An arginine on a strand of the target, a VCBS repeat-containing protein, marks the site: together with a nearby lysine, it forms a basic patch beside a stretch of aromatic and aliphatic side chains. The partner is a minibinder of 63 residues. Every verdict on binding here comes from a prediction, and the structures too are computed rather than measured.

Target sequence: MSQQIRKNDMLPYEEDLMKNRYLLTMQEGDVTGDGIPDKVYLYGSKTADTKSSFVDNISIVIEDGYSGKNSTITPDFNAGYNPRLFLGDFTADGVDDIKLSINSGGSGGYGYFYIYAYINNIPTEIFNFNQYNALFQYKVDYIDLYRVVVYNVNHDKLFVLDVSYKGDEYVSQYYDESGMLKMPIQGDVLGVNAIMPFIQNEEVNAYELLVYQRIIGPINSDTLGYIENVLSWDGKEFYSTRMSAVIPGLLLNPPVG

Starting binder: MIKTFTREVEGLKTIVEIDGDDIYVTVEYEGETYKSKFFADSEEPDEIVADMLIEFYENKYLG

Predicted complex (target, then binder):
Amino acid sequence: MSQQIRKNDMLPYEEDLMKNRYLLTMQEGDVTGDGIPDKVYLYGSKTADTKSSFVDNISIVIEDGYSGKNSTITPDFNAGYNPRLFLGDFTADGVDDIKLSINSGGSGGYGYFYIYAYINNIPTEIFNFNQYNALFQYKVDYIDLYRVVVYNVNHDKLFVLDVSYKGDEYVSQYYDESGMLKMPIQGDVLGVNAIMPFIQNEEVNAYELLVYQRIIGPINSDTLGYIENVLSWDGKEFYSTRMSAVIPGLLLNPPVG
Amino acid sequence: MIKTFTREVEGLKTIVEIDGDDIYVTVEYEGETYKSKFFADSEEPDEIVADMLIEFYENKYLG
Repeated sequence: MSQQIRKNDMLPYEEDLMKNRYLLTMQEGDVTGDGIPDKVYLYGSKTADTKSSFVDNISIVIEDGYSGKNSTITPDFNAGYNPRLFLGDFTADGVDDIKLSINSGGSGGYGYFYIYAYINNIPTEIFNFNQYNALFQYKVDYIDLYRVVVYNVNHDKLFVLDVSYKGDEYVSQYYDESGMLKMPIQGDVLGVNAIMPFIQNEEVNAYELLVYQRIIGPINSDTLGYIENVLSWDGKEFYSTRMSAVIPGLLLNPPVG
Repeated sequence: MIKTFTREVEGLKTIVEIDGDDIYVTVEYEGETYKSKFFADSEEPDEIVADMLIEFYENKYLG
């Protein structure tokens, strides 16, 4: 059968079966640790509606540069938007690892993030966003005087945000004229919004993770700020080396230098 | 196209240059220059990402 599409002559999932995988991107790097660049392919499936950017059945195929053998990784949560790869050394062994990022498309702006490393010649998941979300849980409560308390239960850390920056229309929804909270109101910290690989010290050639999670008020579109969490590899797992809560800057009165 | 964002506070100058998913940060503080590279992995607009990174370095150096 030709790989060219024969529109309107096929049932929808016959088309999906015949075209169930598309190459989305490819990157090269030594991920197997033998000093020979490997090819890392990202595949996914798209429905017949070409206007949708949704990608289903996302998988990674690693072609060993020495042997030509393929290994396939299929993550548990493997569908969404803007699937993308990053190759870099997160484990400080001089060998590139594979980061997969997928946007959920949800109103909270969260995503699905995985990192894989070859351990004993087997591609091994060393980071999973869902496990991360379970380890970094928060309680978010509004309190008097335009303040919102963000408490990390797992690491016993507390942050206080001043939400008066959102303006009078916002605060009047929740606070009276004296700044007293009208009724109990809770927010949340959503799942991982972004993970930005970075190197702080140029002499250390290993990536750390800058993780952002959106702090929200009563609805997902009400962004109050972000949890900012730096993760580093300790030889077995990623661990938090610094956690902060930040408010997005406003351009009304920028600092004068 | 590269977008550049700069903020200077209390003698710390932070320059964020965003080129698609590649982000380059230069920090000048107390006569020293520090450089970092980030890979953007966010749905947020570039202005928000730059502000978050500027605040990251301001918190790191100014407390």

In the starting model, the binder's fourth strand lies against a target strand, the following loop reaches the basic patch, and the helix covers the neighbouring hydrophobic surface. Each step mutates the binder, working from the best design so far.

## Step 1: Phe56Leu

Phe56Leu is predicted to destabilize the complex severely. The original ring projects from the helix onto the target's Phe198, Leu210, Glu228 and Val230, whereas the leucine variant cannot be placed reliably. Leucine is hydrophobic too, so the position probably needs the reach or flat face of the ring. Phe56 stays.

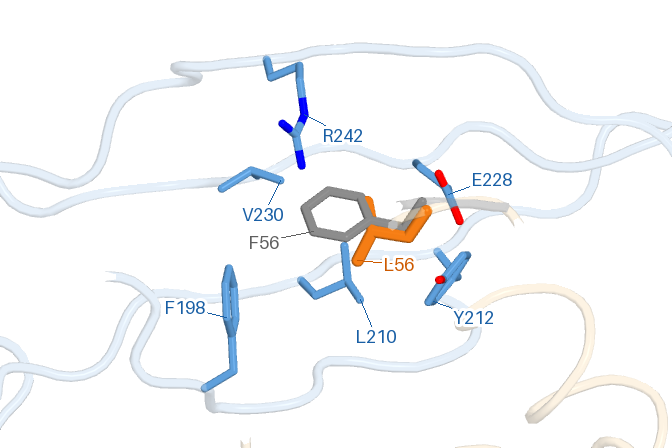
Phe56Leu, with the old side chain gray, the new one orange, and target residues including Phe198, Leu210 and Val230 blue. Only one of the repeated predictions is pictured each time, with dashes for its possible hydrogen bonds; the text goes by what most predictions agree on, which may be fewer bonds.

## Step 2: Asp41Tyr + Asp51Arg

With Asp41Tyr + Asp51Arg in place, predicted binding falls sharply. In the binder's loop, Asp41 forms salt bridges with target Arg84 and Lys99, hydrogen bonds to Ser101 and rests on Phe113 and Ile195. On the binder's helix, Asp51 hydrogen bonds to the backbone of target Gly249. The variant has no dependable binding mode. Removing an acid from the basic patch is a plausible cause, but the two effects cannot be separated, and both mutations are dropped.

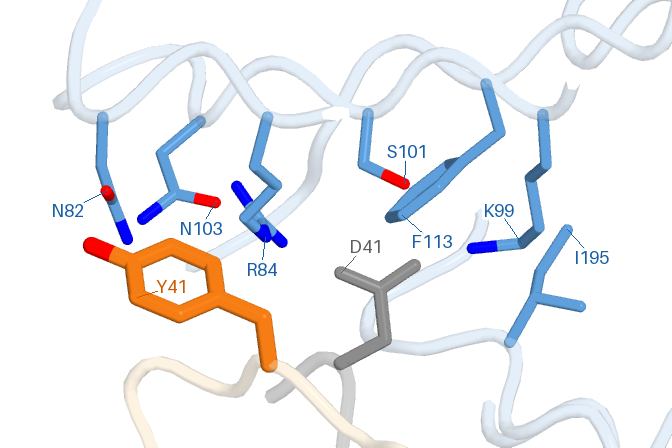
Asp41Tyr laid onto the earlier pose, near target Arg84, Lys99 and Ser101.

## Step 3: Asp41Asn

The Asp41Asn variant is expected to bind far more weakly than the best design so far, still the starting one. Asparagine keeps roughly the shape of aspartate and can hydrogen bond, yet the model no longer settles on a pose. That points to the negative charge as what target Arg84 and Lys99 need.

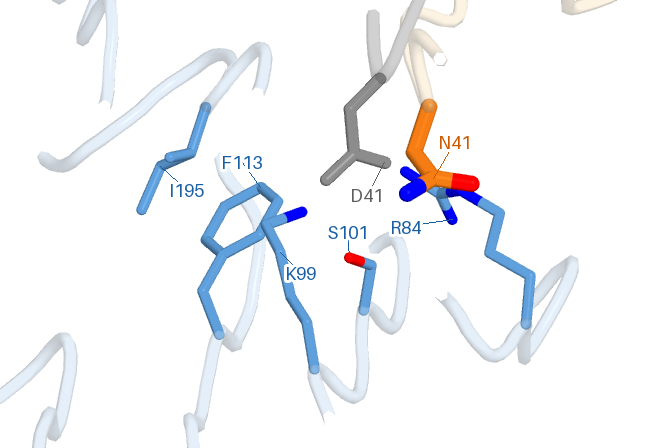
Asp41Asn superimposed on the earlier pose, among target Arg84, Lys99, Ser101, Phe113 and Ile195.

## Step 4: Asp51Glu + Lys60His

Asp51Glu + Lys60His stabilizes the modelled complex. Both helix positions trade a hydrogen bond for packing: Glu51 lies against target Gly249, and His60 rests on target Arg242, where the lysine bonded to target Gln200. Elsewhere, binder Lys37 gains a backbone hydrogen bond with target Ile199, while binder Asp41 loses its packing against target Phe113 and Ile195. Better strand pairing may contribute, though neither mutation can be credited alone. Both are carried forward.

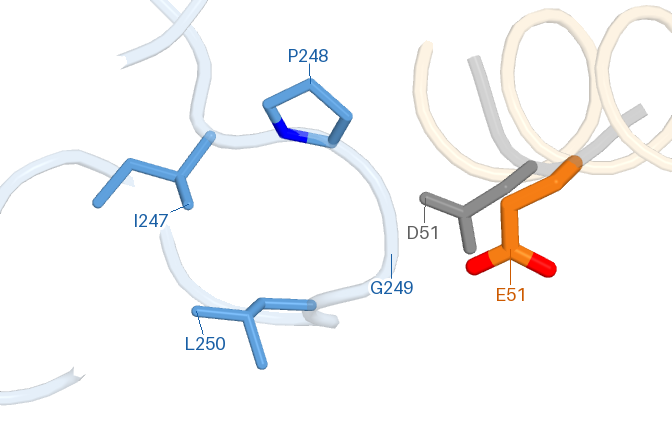
Asp51Glu beside target Ile247, Pro248, Gly249 and Leu250.

## Step 5: Phe38Leu + Glu44Pro

With Phe38Leu + Glu44Pro, computed binding drops steeply. Phe38, on the binder's fourth strand, sits against target Phe198 and Leu210, while the loop's Glu44 by now only grazes target Asn193 and Tyr226. The variant's position on the target is uncertain. Losing the ring, constraining the loop with proline, or both could be responsible, and the pair is discarded.

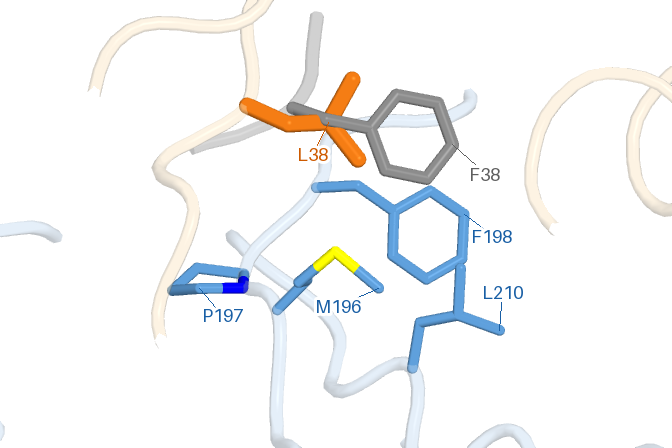
Phe38Leu with target Met196, Pro197, Phe198 and Leu210.

## Step 6: Phe56Gln

Predicted binding for Phe56Gln is much weaker than for the best design so far. The ring covers target Leu210, Glu228 and Val230, and with a polar amide in its place no trustworthy pose emerges. Since leucine also fails here, polarity is unlikely to be the whole explanation; both replacements lack the broad aromatic surface.

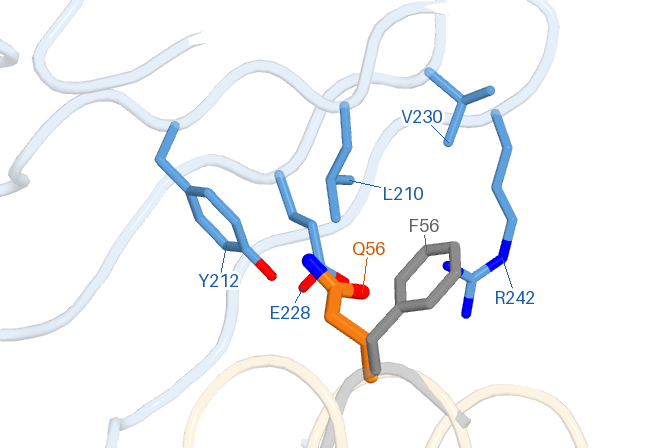
Phe56Gln laid onto the earlier pose, facing target Leu210, Glu228 and Val230.

## Step 7: Glu55Met

Glu55Met destabilizes the predicted complex. The helix glutamate hydrogen bonds to the backbone of target Gly249, whereas methionine merely brushes target Ile247. Some packing appears elsewhere, including binder Val49 on target Met196, but the backbone bond from binder Lys37 to target Ile199 disappears. The cost may lie in that wider adjustment rather than in the local bond alone. Glu55 is retained.

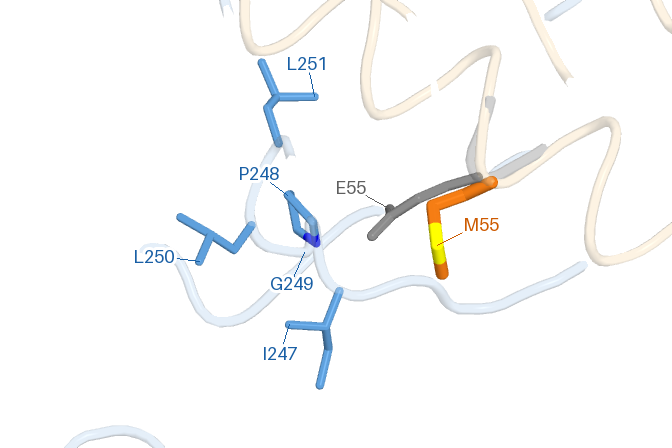
Glu55Met alongside the target segment from Ile247 to Leu251.

## Step 8: Ala40Val

With Ala40Val in place, modelled binding falls. This loop alanine makes glancing contact with target Met196, and valine, though larger, finds no lasting partner. Binder Asp41 regains its packing on target Ile195, so the contacts hardly explain the loss. A branched side chain may suit the loop's conformation less well. Alanine stays.

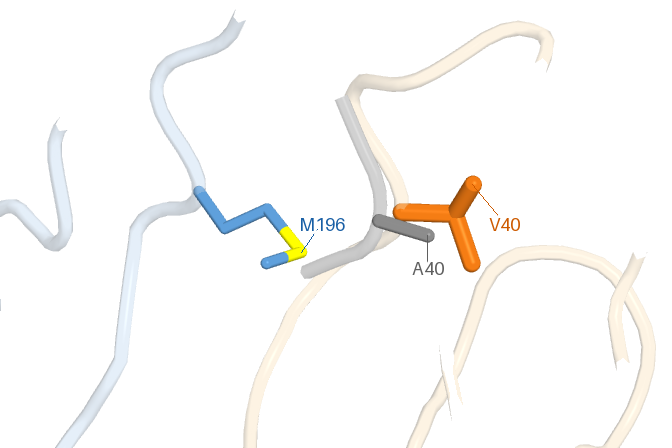
Ala40Val next to target Met196.

## Step 9: Lys37Asn

The Lys37Asn variant is predicted to bind far less strongly than the best design so far. Lys37 pairs through its backbone with target Ile199; asparagine only skims target Pro197, Phe198 and Ile199. The binder shifts, and its Glu51 leaves target Gly249. Asparagine is a poor strand former, which may be how a side chain change undoes a backbone bond. It is not kept.

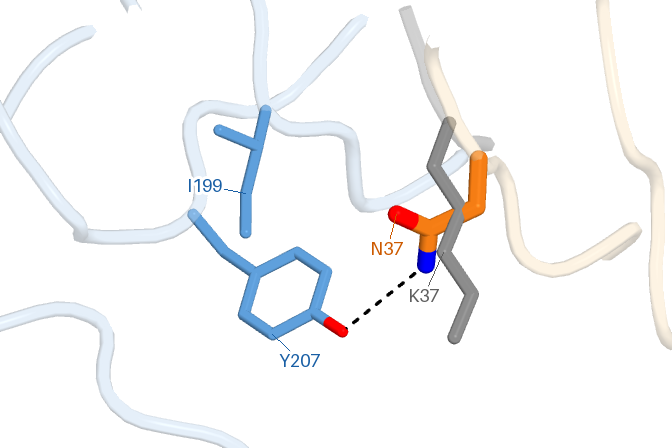
Lys37Asn near target Ile199 and Tyr207.

## Step 10: Glu43Ala

Glu43Ala makes the computed complex less stable. The loop glutamate both hydrogen bonds to target Asn103 and lies against it, while alanine scarcely reaches it. Binder Leu53 also loses contact with target Met196. A longer polar side chain seems useful at this edge, and Glu43 remains.

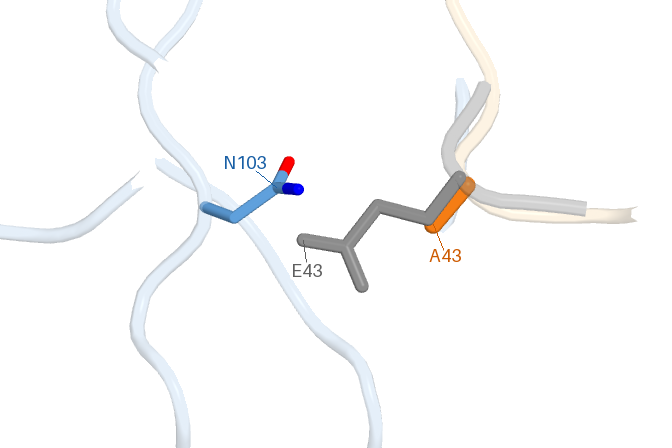
Glu43Ala opposite target Asn103.

## Step 11: Met52Lys

With Met52Lys in place, predicted binding rises greatly. Lysine lies on target Tyr212 and Tyr226, just as methionine does, and binder Phe38 loses its contact with target Leu210, so the contacts alone do not account for the gain. One possibility is that lysine's carbon chain preserves the packing while its charged tip interacts favorably with the tyrosine rings or offsets the helix's many acids. This becomes the best design so far.

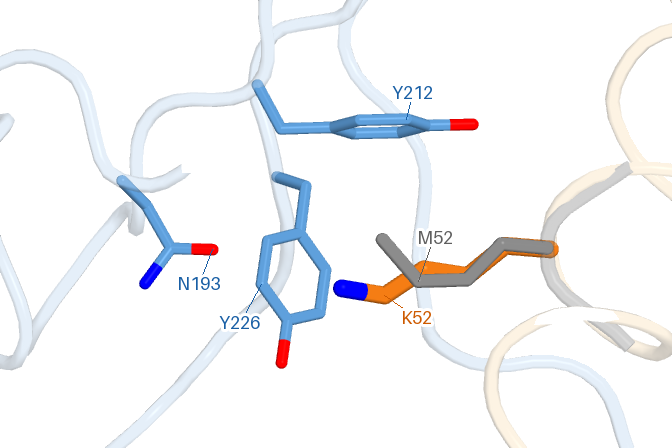
Met52Lys with target Asn193, Tyr212 and Tyr226.

## Step 12: Leu53Phe

Expected binding for Leu53Phe is far weaker than for the best design so far. Leucine reaches from the helix to target Met196, and the phenylalanine variant yields no convincing arrangement of the two proteins. The larger, rigid ring may crowd either the interface or the binder's own core. Leu53 stays.

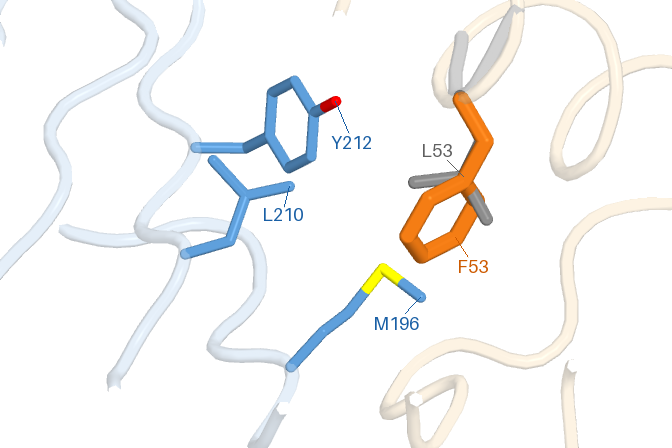
Leu53Phe overlaid on the earlier pose, near target Met196, Leu210 and Tyr212.

## Step 13: Ser36Val + Lys52Pro

Ser36Val + Lys52Pro strongly destabilizes the modelled complex. On the binder's strand, Ser36 has only fleeting contact with target Ile199 and Gln200, whereas the helix's Lys52 lies across target Tyr212 and Tyr226. No reliable pose remains. Proline is the likelier culprit, since it removes the long side chain and tends to break helices, but this step does not isolate it. Neither mutation is kept.

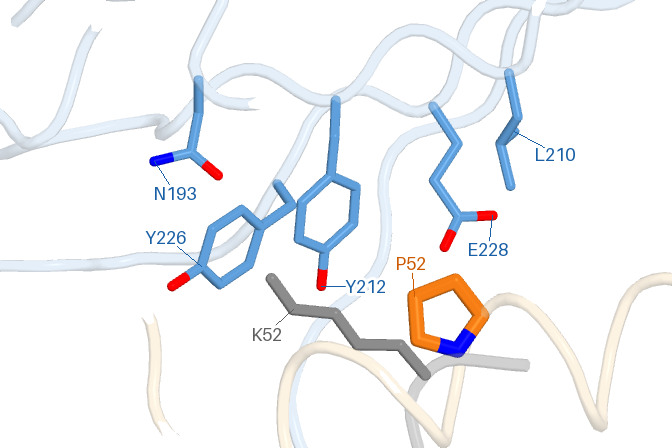
Lys52Pro with target residues including Tyr212 and Tyr226.

## Step 14: Glu8Asp

With Glu8Asp, predicted binding stays about level. The position is on the binder's first strand, and neither acid makes a persistent contact with the target, so shortening it presumably matters little. The design keeps Glu8.

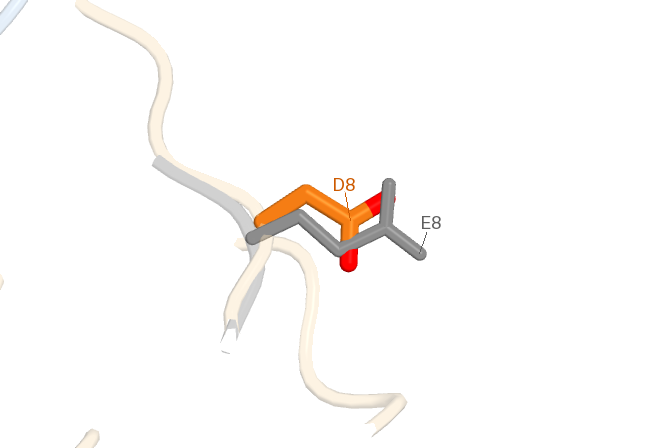
Glu8Asp, with no target residue close enough to draw.

## Step 15: Phe39Trp

The Phe39Trp variant is predicted to bind more strongly than the best design so far. On the fourth strand, tryptophan preserves the packing against target Phe86 and Pro197 and the backbone bond to Pro197, and it also reaches target Arg84. A broad indole is a good partner for arginine, which plausibly explains the improvement. Binder Asn59 also recovers a backbone hydrogen bond to target Arg242. Trp39 is carried forward.

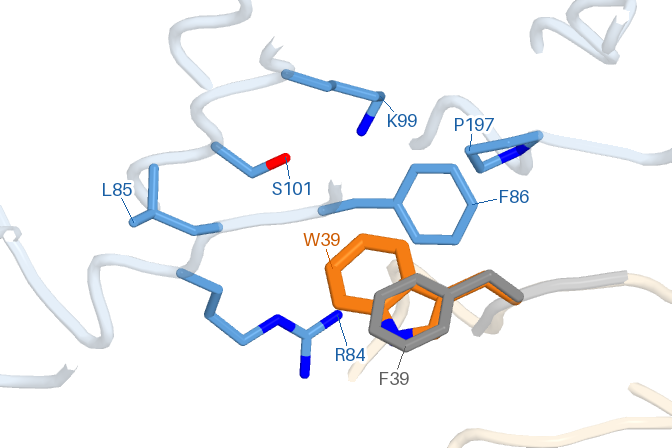
Phe39Trp among target residues including Arg84, Phe86 and Pro197.

## Step 16: Thr6Val

Thr6Val leaves the stability of the computed complex essentially unchanged. It swaps a hydroxyl for a methyl on the first strand, where neither residue steadily engages the target. The mutation is not adopted.

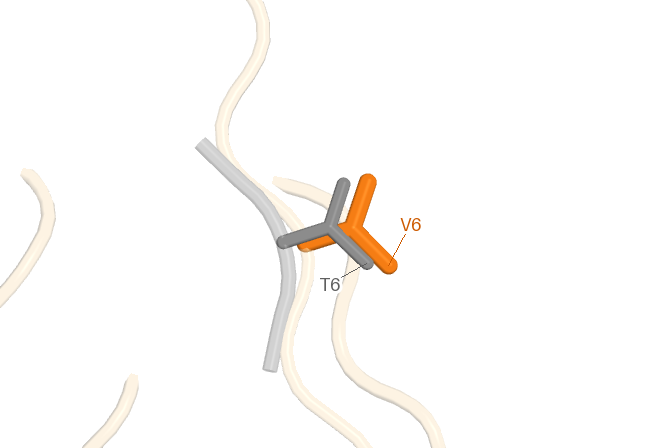
Thr6Val, with no target residue within drawing range.

## Step 17: Thr6Val + Glu55Leu

With Thr6Val + Glu55Leu in place, modelled binding holds roughly steady. Val6 again has no target partner. Leu55 gives up the glutamate's bond to target Gly249 and only grazes that residue and Ile247. Binder Glu51 picks up a bond to the same glycine, while binder Asn59 loses its bond to target Arg242. As Thr6Val is neutral alone, leucine appears tolerated, but neither is carried forward.

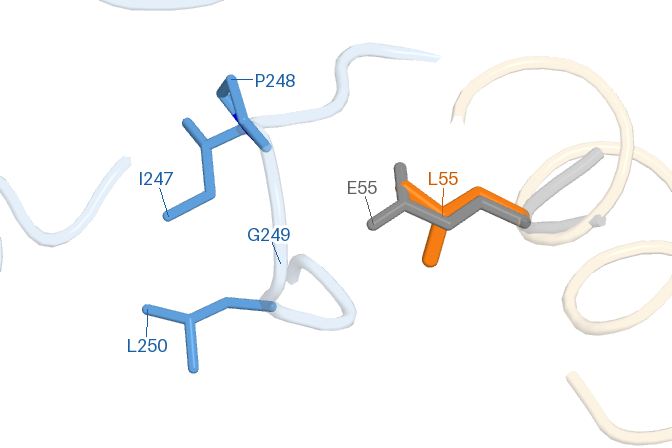
Glu55Leu beside target Ile247, Pro248, Gly249 and Leu250.

## Step 18: Glu55Leu + His60Lys

Predicted binding for Glu55Leu + His60Lys is on par with the best design so far. Leu55 again loses the bond to target Gly249, and lightly meets target Val246, Ile247 and Leu251. Lys60 exchanges the histidine's packing on target Arg242 for a hydrogen bond to target Gln200. No substitute bond to the glycine appears this time, suggesting that neither Glu55 nor His60 is essential in this binder, although opposing effects could cancel. The pair is not adopted.

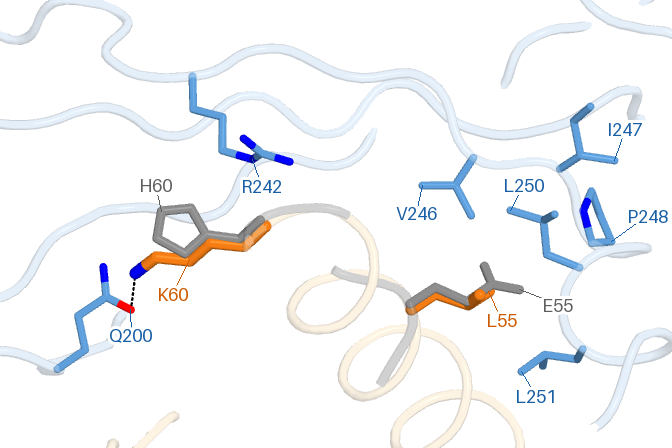
Glu55Leu + His60Lys with target residues including Gln200, Arg242, Val246 and Ile247.

## The resulting design

The overall best is the design from step 15, carrying Phe39Trp + Asp51Glu + Met52Lys + Lys60His. It is predicted to bind far better than the start, and its interface is modelled with confidence.

Final binder: MIKTFTREVEGLKTIVEIDGDDIYVTVEYEGETYKSKFWADSEEPDEIVAEKLIEFYENHYLG

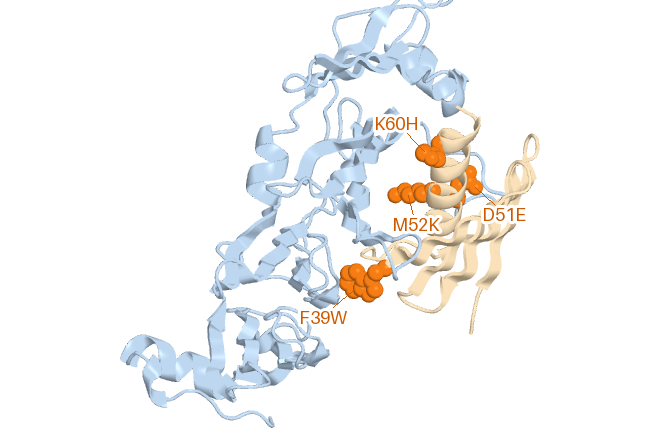
The final complex, target pale blue and binder pale orange, with side chains that differ from the start as orange spheres.

## What the predictions favor

At the basic patch, the predictions favor an aspartate at binder position 41, facing target Arg84 and Lys99, and a large aromatic at binder position 39, where tryptophan spans target Arg84, Phe86 and Pro197. In the binder's loop, they prefer a small alanine at 40 and a glutamate at 43 that can reach target Asn103. Binder positions 37 and 39 should keep their backbone pairing with target Ile199 and Pro197. Binder Phe38, lying on target Phe198, is worth preserving, though it is never changed alone.

Along the binder's helix, they favor lysine at 52 over target Tyr212 and Tyr226, leucine at 53 against target Met196, and phenylalanine at 56 on target Leu210, Glu228 and Val230. The binder's Glu51 and His60 help as a pair, its position 55 accepts leucine although methionine fares worse in an earlier design, and conservative changes at 6 and 8 make little difference.

The binder changes to avoid, on these predictions, are neutralizing Asp41, removing the ring at 56, adding bulk at 40 or 53, trimming Glu43 and putting asparagine at 37. Proline at 44 or 52 is also suspect, though each appears only alongside another mutation.